# Mutating a minibinder against a viral methyltransferase

The target, a methyltransferase sequence from a viral metagenome: MPSIDLAFLLTLKDDITQYHCFIETGTYNGDTTFSIEPYFNTVYTIEFSEKYYRNTKNRYNGNKIQFILGDSSIVFNTLLPTLTDRCIFFLDGHWSCGDTGRSEKDCPLVEEITHINNLFRNDAIIIIDDYRVFGTDTWQNINKEHLLSILEKRITNMYHLDSECAKDDRLIIHIKKISE

The starting binder, a helical design of 64 residues: GMTEKELRKRVRFLLSKGKVKEANKATQKFLDENAPEYAERMAKILGMSPEEFLKKVKERLKQQ

Here is the predicted structure of the unmutated complex.
């Protein structure tokens, strides 16, 4: 049920345990959020739906997860400037046929990637789910080349991995910290 | 002042045109006009004072 877990994260990089902060878009019912929580110092999870936000937050009794109700395209604009640790970004709130509460034209992925590139200064790993829908009529403004061009000066690695839904359905991008 | 929803529309439009600096200015204006309420909410989540939150965000937005 969780989209990703520790076993998945361990495949991404040898020093993955040095990434102390996890940022998720699309909390939903918290399956991924709670699954990865033990392995990070801080987790930020952003949910657009007040229903999912409230229901999921109410089930949590720890102190590592910070639940944020809001639009990730705006939240990133003001959250990312405050973050200093290496981060893993799981961008999964853009799925139009999921329970995100967003319409097809409300996909925030370009904004999210732009904010990460411009406002987050450390090393990061970016995990983008639902690659199979990129460039379709529903998602006509979302394509891999565009996202990579935004991150061009920072990319150190890029590849695809399987999701539970499809082969090569996850786009994985590693970016380096900004010098100076 | 501008609402969060209005800011989202403005930022999305500007970014669709590649206008990152203009999007940052719009965010700066939003913070200047709505800072008490928004800053208090975000600062509480982030475990810092509203003043520290605004300083960090505004400094980063100007670096573009």
């Amino acid at each position: 049920m969780p989209s990703i877990d520790l076993a998945f994260l361990l495949t991404l990089k040898d020093d993955i345990t040095q990434y102390h902060c996890f940022i998720e878009t699309g909390t939903y019912n918290g399956d991924t959020t709670f699954s990865i929580e033990p392995y990070f110092n801080t987790v930020y999870t952003i949910e657009f739906s007040e229903k999912y936000y409230r229901n999921t937050k109410n089930r949590y009794n720890g102190n590592k997860i910070q639940f944020i109700l809001g639009d990730s395209s705006i939240v990133f604009n003001t959250l990312l400037p405050t973050l200093t640790d290496r981060c893993i970004f799981f961008l999964d709130g853009h799925w139009s046929c999921g329970d995100t509460g967003r319409s097809e034209k409300d996909c925030p992925l370009v904004e999210e990637i732009t904010h990460i590139n411009n406002l987050f200064r450390n090393d990061a790993i970016i995990i983008i789910d639902d690659y199979r829908v990129f460039g379709t009529d529903t998602w006509q403004n979302i394509n891999k080349e565009h996202l990579l061009s935004i991150l061009e000066k920072r990319i150190t690695n890029m590849y695809h991995l399987d999701s539970e839904c499809a082969k090569d359905d996850r786009l994985i991008i590693h970016i380096k910290k900004i010098s100076e | 002042g501008m609402t969060e929803k209005e800011l989202r529309k403005r930022v999305r439009f500007l970014l669709s045109k590649g206008k990152v600096k203009e999007a940052n200015k719009a965010t700066q204006k939003f913070l200047d006009e709505n800072a008490p309420e928004y800053a208090e909410r975000m600062a509480k989540i982030l475990g810092m004072s509203p003043e520290e939150f605004l300083k960090k965000v505004k400094e980063r937005l100007k670096q573009q």

The site on the target has a largely nonpolar middle, formed by I68, I74, T78, L79, P81 and T82. Acidic D71, D106 and E111 face binder helix 1, while target N118, L119 and R121 meet the end of helix 4 and the tail beyond it.

All structures and binding outcomes here are computed, and none is measured in a laboratory. Each mutant is made from, and compared with, the best design so far, called the parent.

## The acidic patch

Would you expect R12→S to loosen this binder's hold on the target?

Prediction: Yes, the modelled hold loosens. In helix 1 of the parent, R12 forms salt bridges with target D106 and E111 and hydrogen bonds to the backbone of K105, D106 and C107. Serine is uncharged and probably too short to replace these interactions. The mutant has no reliable placement on the target, and R12 stays.

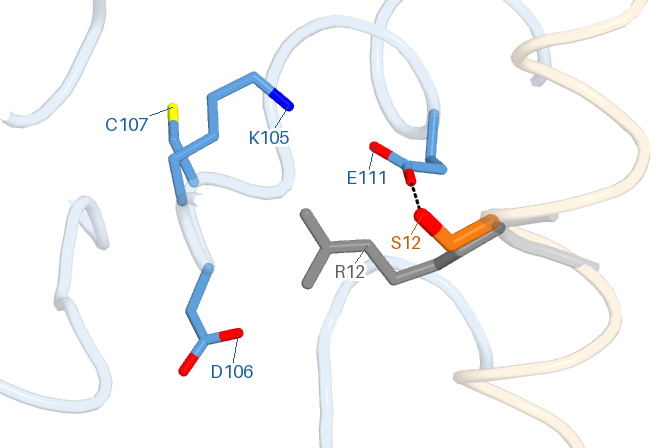
R12→S beside target K105, D106, C107 and E111, with the old side chain in gray, the new one in orange and target residues in blue. Here and below, any dashes link polar atoms that lie close in one sampled model; a bond that most other predictions lack is treated as absent in the text.

## Helix 2 and the binder's C-terminal end

Does Q63→P strengthen or weaken the complex with the target?

Prediction: It weakens the computed complex. Binder Q63, at the end of helix 4, only grazes target R121, so there is little direct contact to lose. Proline lacks a backbone amide hydrogen and may distort the last helical turn, although the mutant's position is too uncertain to confirm this.

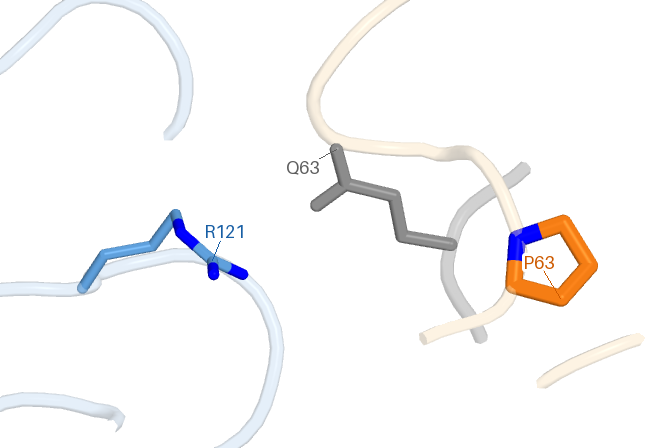
Q63→P with target R121.

Characterise the binding outcome of N24→V.

Prediction: Binding is expected to be severely impaired. Binder N24, in helix 2, makes only marginal contact with target N77, yet the valine mutant cannot be placed with confidence. That contact does not explain so large a loss. Valine's poor fit in helices or its lack of a polar group may contribute.

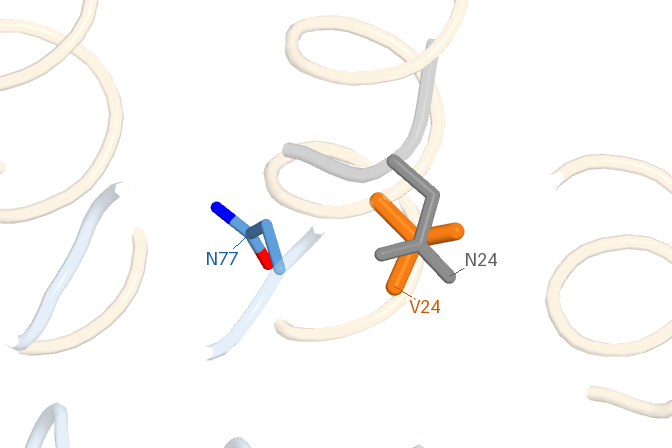
N24→V with target N77.

Is the Q64→L mutant worse at binding than the parent?

Prediction: Yes, it is predicted to be far worse. Q64, the binder's last residue, rests against target N118 and hydrogen bonds to its backbone. A leucine side chain cannot make that bond, which may leave the tail unanchored. No dependable bound arrangement emerges.

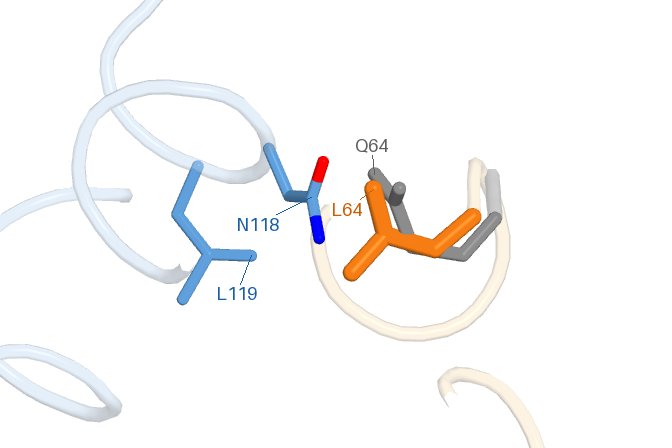
Q64→L with target N118 and L119.

After R60→I, does the binder bind the target more or less avidly?

Prediction: Much less avidly, as modelled. From helix 4, R60 lies against target P81, L119 and R121 and hydrogen bonds to the backbone of P81 and L119. Isoleucine removes a positive charge close to R121, but arginine's reach and hydrogen bonding seem to outweigh any repulsion. The mutant has no convincing placement, and the starting design is still the parent.

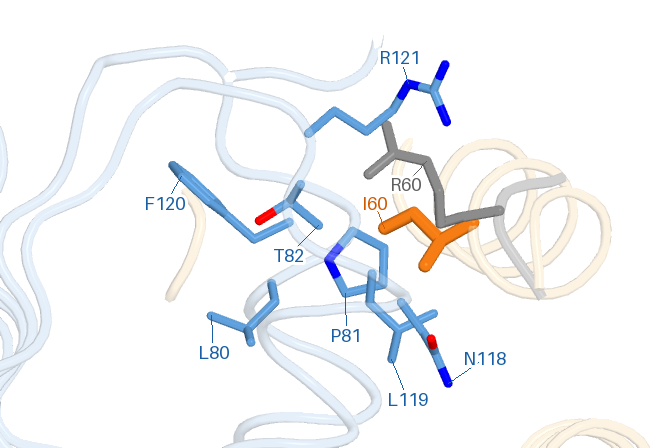
R60→I laid onto the parent's pose, with target residues including P81, L119 and R121.

## Helix 1 and the rim around target L119

Would you expect L15→V to loosen the binder's hold?

Prediction: No, the predicted hold tightens. In helix 1, L15 contacts target E111 and T114, whereas valine keeps only T114. A smaller nonpolar group may sit more comfortably beside the charged E111, though the contacts alone do not explain the gain. This mutant becomes the parent.

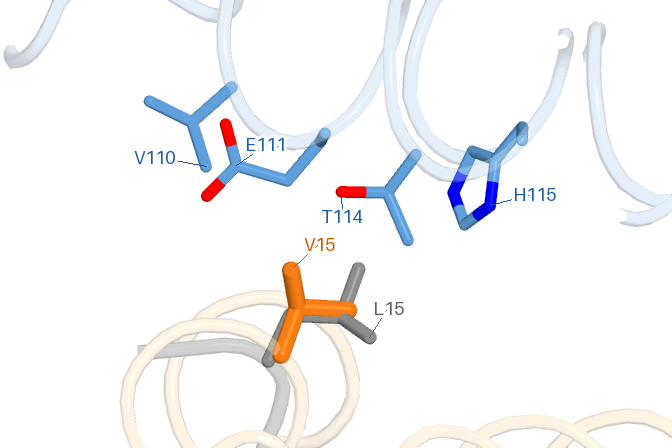
L15→V with target V110, E111, T114 and H115.

Does V11→T strengthen or weaken the complex?

Prediction: It weakens the modelled complex. Binder V11, in helix 1, lightly brushes target I74, N77 and H115. Threonine has nearly the same shape but exchanges a methyl for a hydroxyl, which suggests that polarity is unwelcome here. Where the mutant would sit is uncertain.

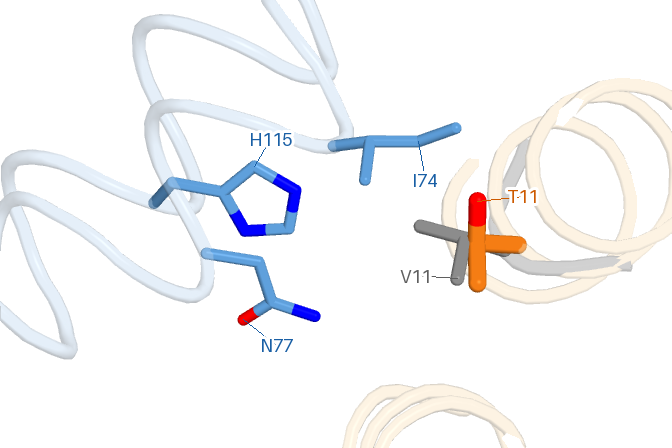
V11→T with target I74, N77 and H115.

Characterise the binding outcome of R60→H.

Prediction: Computed binding is greatly impaired. In this parent, R60 still lies along target P81, L119 and R121 and bonds to the L119 backbone. Histidine can form hydrogen bonds, but like isoleucine it yields no trustworthy complex. Both replacements are shorter than arginine, so reach is a plausible shared explanation.

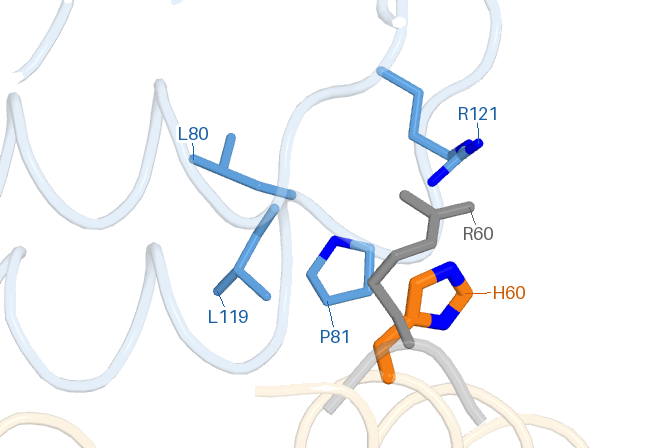
R60→H with target L80, P81, L119 and R121.

Is the R8→K mutant worse at binding than the parent?

Prediction: No, it is predicted to be far better. In helix 1 of the parent, R8 contacts target D71 and I74 and forms a salt bridge with D71. Lysine keeps these interactions and also bridges to target D106, despite coming near the target's positive R102.

Its compact charged tip may fit better between the acids. The added bridge is unlikely to be the whole reason, since R8 also reaches D106 in the starting design. The parent now carries R8→K + L15→V.

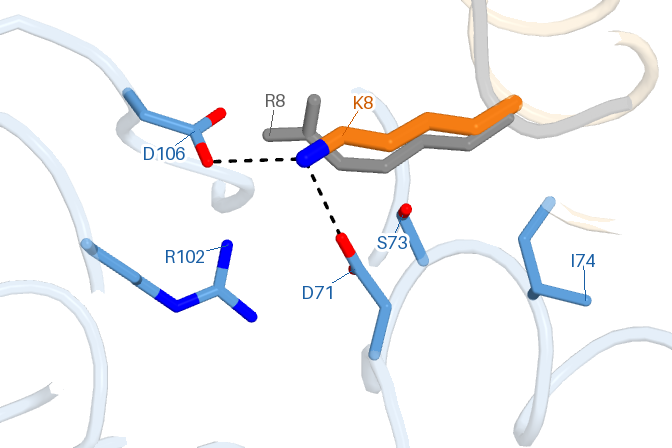
R8→K with target D71, S73, I74, R102 and D106.

After N24→R, does the binder bind more or less avidly?

Prediction: It is expected to bind far less avidly. Binder N24 now just skims target L119, and the arginine mutant finds no reliable position. Again the contact explains little. Since both valine and arginine fare badly, this position may need a small polar side chain.

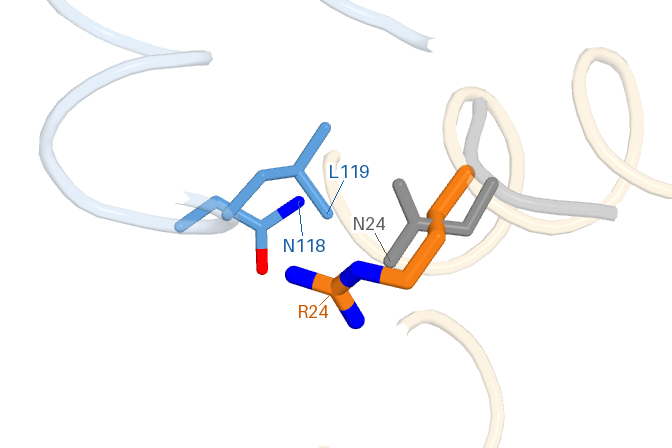
N24→R laid onto the parent's pose, with target N118 and L119.

Would you expect L7→V to loosen the hold on the target?

Prediction: Yes, the computed hold loosens sharply. Binder L7, in helix 1, makes a nonpolar contact with target I74. Valine is a carbon shorter and may fail to span the gap, although the mutant complex is too uncertain to show it. A substitution that helps at position 15 thus does not transfer along the same helix.

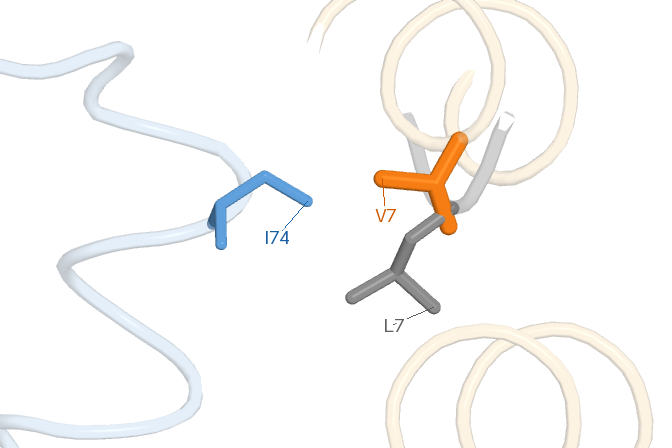
L7→V with target I74.

Does V15→N strengthen or weaken the complex?

Prediction: It greatly weakens the predicted complex. Asparagine touches target T114 just as valine does, but elsewhere binder L7 loses target I74, binder L31 loses target T78, and binder R60 no longer nestles against target L119. A polar amide in place of a nonpolar group appears to unsettle the fit well beyond position 15. The parent keeps V15.

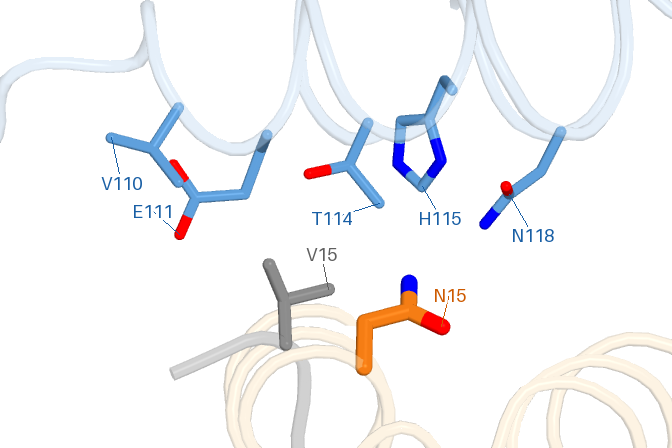
V15→N with target V110, E111, T114, H115 and N118.

## The target's strand and the binder's tail

Characterise the binding outcome of I45→M.

Prediction: Modelled binding is impaired. From helix 3, I45 covers Q66 and I68 on a target strand, while methionine retains only I68. The branched isoleucine probably matches this surface better than a slender, flexible chain does, and it stays.

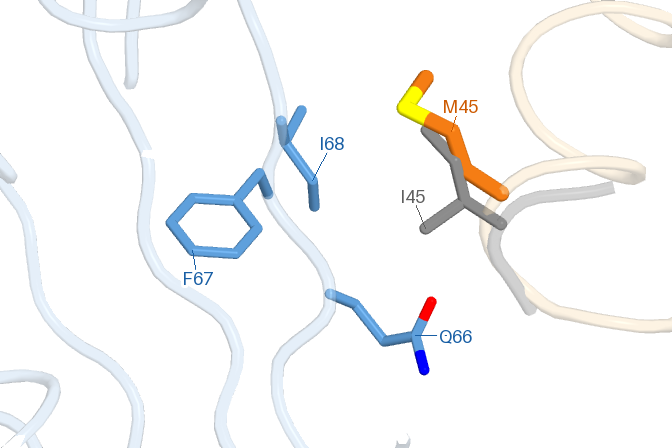
I45→M with target Q66, F67 and I68.

Is the Q64→T mutant worse at binding than the parent?

Prediction: No, it is computed to be better. In the current parent, Q64 no longer engages target N118 and only grazes R121. Threonine restores both close contact and a hydrogen bond with N118. Taken with the leucine mutant, this suggests that the tail benefits from a short side chain able to hydrogen bond. Q64→T is carried forward.

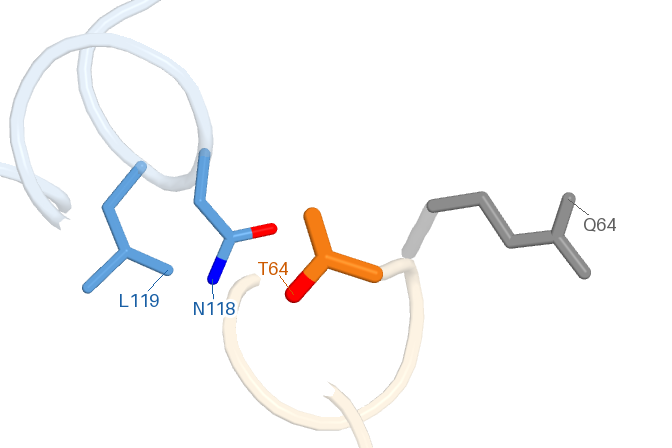
Q64→T with target N118 and L119.

## Around target I74

After V11→L, does the binder bind more or less avidly?

Prediction: More avidly, as modelled. Where V11 only brushes target N77 and H115, leucine reaches I74, a suitable nonpolar partner. Helix 1 seems to settle differently too: binder E4 gains contact with I74 as K8 gives it up, and binder V15 adds target V110 and E111. V11→L joins the parent.

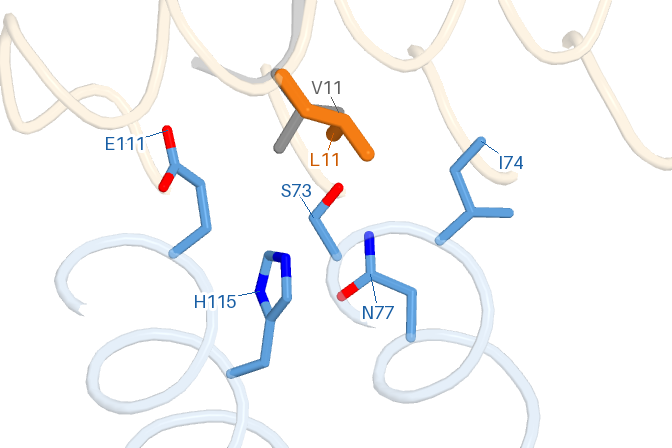
V11→L with target S73, I74, N77, E111 and H115.

Would you expect L11→H to loosen the binder's hold?

Prediction: Yes, the predicted hold is much looser. Histidine contacts target N77 in place of I74, while binder E4 loses I74 and binder K8 regains it. As with threonine at this position, a polar side chain appears to be a poor partner for the target's isoleucine. L11 is retained.

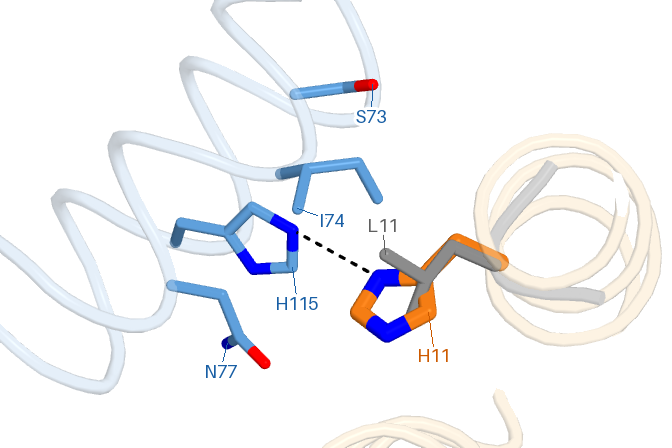
L11→H with target S73, I74, N77 and H115.

Does K8→M strengthen or weaken the complex?

Prediction: It weakens the computed complex. In this parent, K8 lies against target D71 and forms a salt bridge with it. Methionine still touches D71 and adds I74, but it has no charge. The extra nonpolar contact apparently cannot repay the lost salt bridge, so K8 stays.

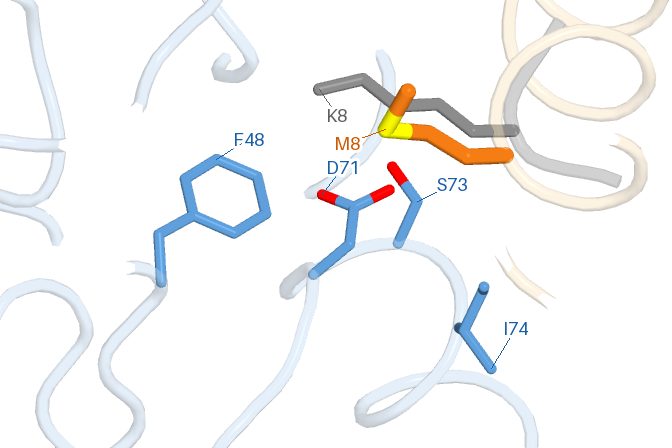
K8→M with target F48, D71, S73 and I74.

## The whole interface

The best design carries R8→K + V11→L + L15→V + Q64→T. It is predicted to bind far better than the starting design, and its interface is modelled with confidence.

Its sequence: GMTEKELKKRLRFLVSKGKVKEANKATQKFLDENAPEYAERMAKILGMSPEEFLKKVKERLKQT

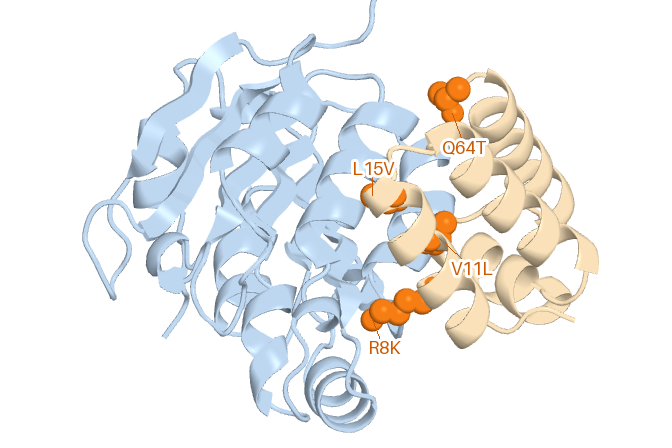
The final complex, with the target in pale blue, the binder in pale orange and the side chains of R8→K + V11→L + L15→V + Q64→T as orange spheres.

On binder helix 1, the predictions favor positive charges facing the target's acids, with lysine at 8 for D71 and arginine at 12 for E111. Beside them they favor nonpolar side chains of matched size: leucine at 7 and 11 against target I74, and the smaller valine at 15 against target V110, E111 and T114.

Across the middle, binder L31, M42, L46, F53 and V57 cover the largely nonpolar surface, while T27 and Y38 hydrogen bond to target N77 and T78 respectively. These positions are not mutated, so their importance is inferred from the structure alone. At binder position 45, isoleucine is preferred to methionine.

At the rim, the predictions favor a long arginine at 60 that reaches the backbone of target L119, and small polar residues at 24 and 64, where asparagine and threonine hydrogen bond to target N118 in the final complex. They argue against removing the charge at binder positions 8 or 12, placing polar groups at 11 or 15, and shortening 7 or 60, as well as against valine or arginine at 24, proline at 63 and leucine at 64.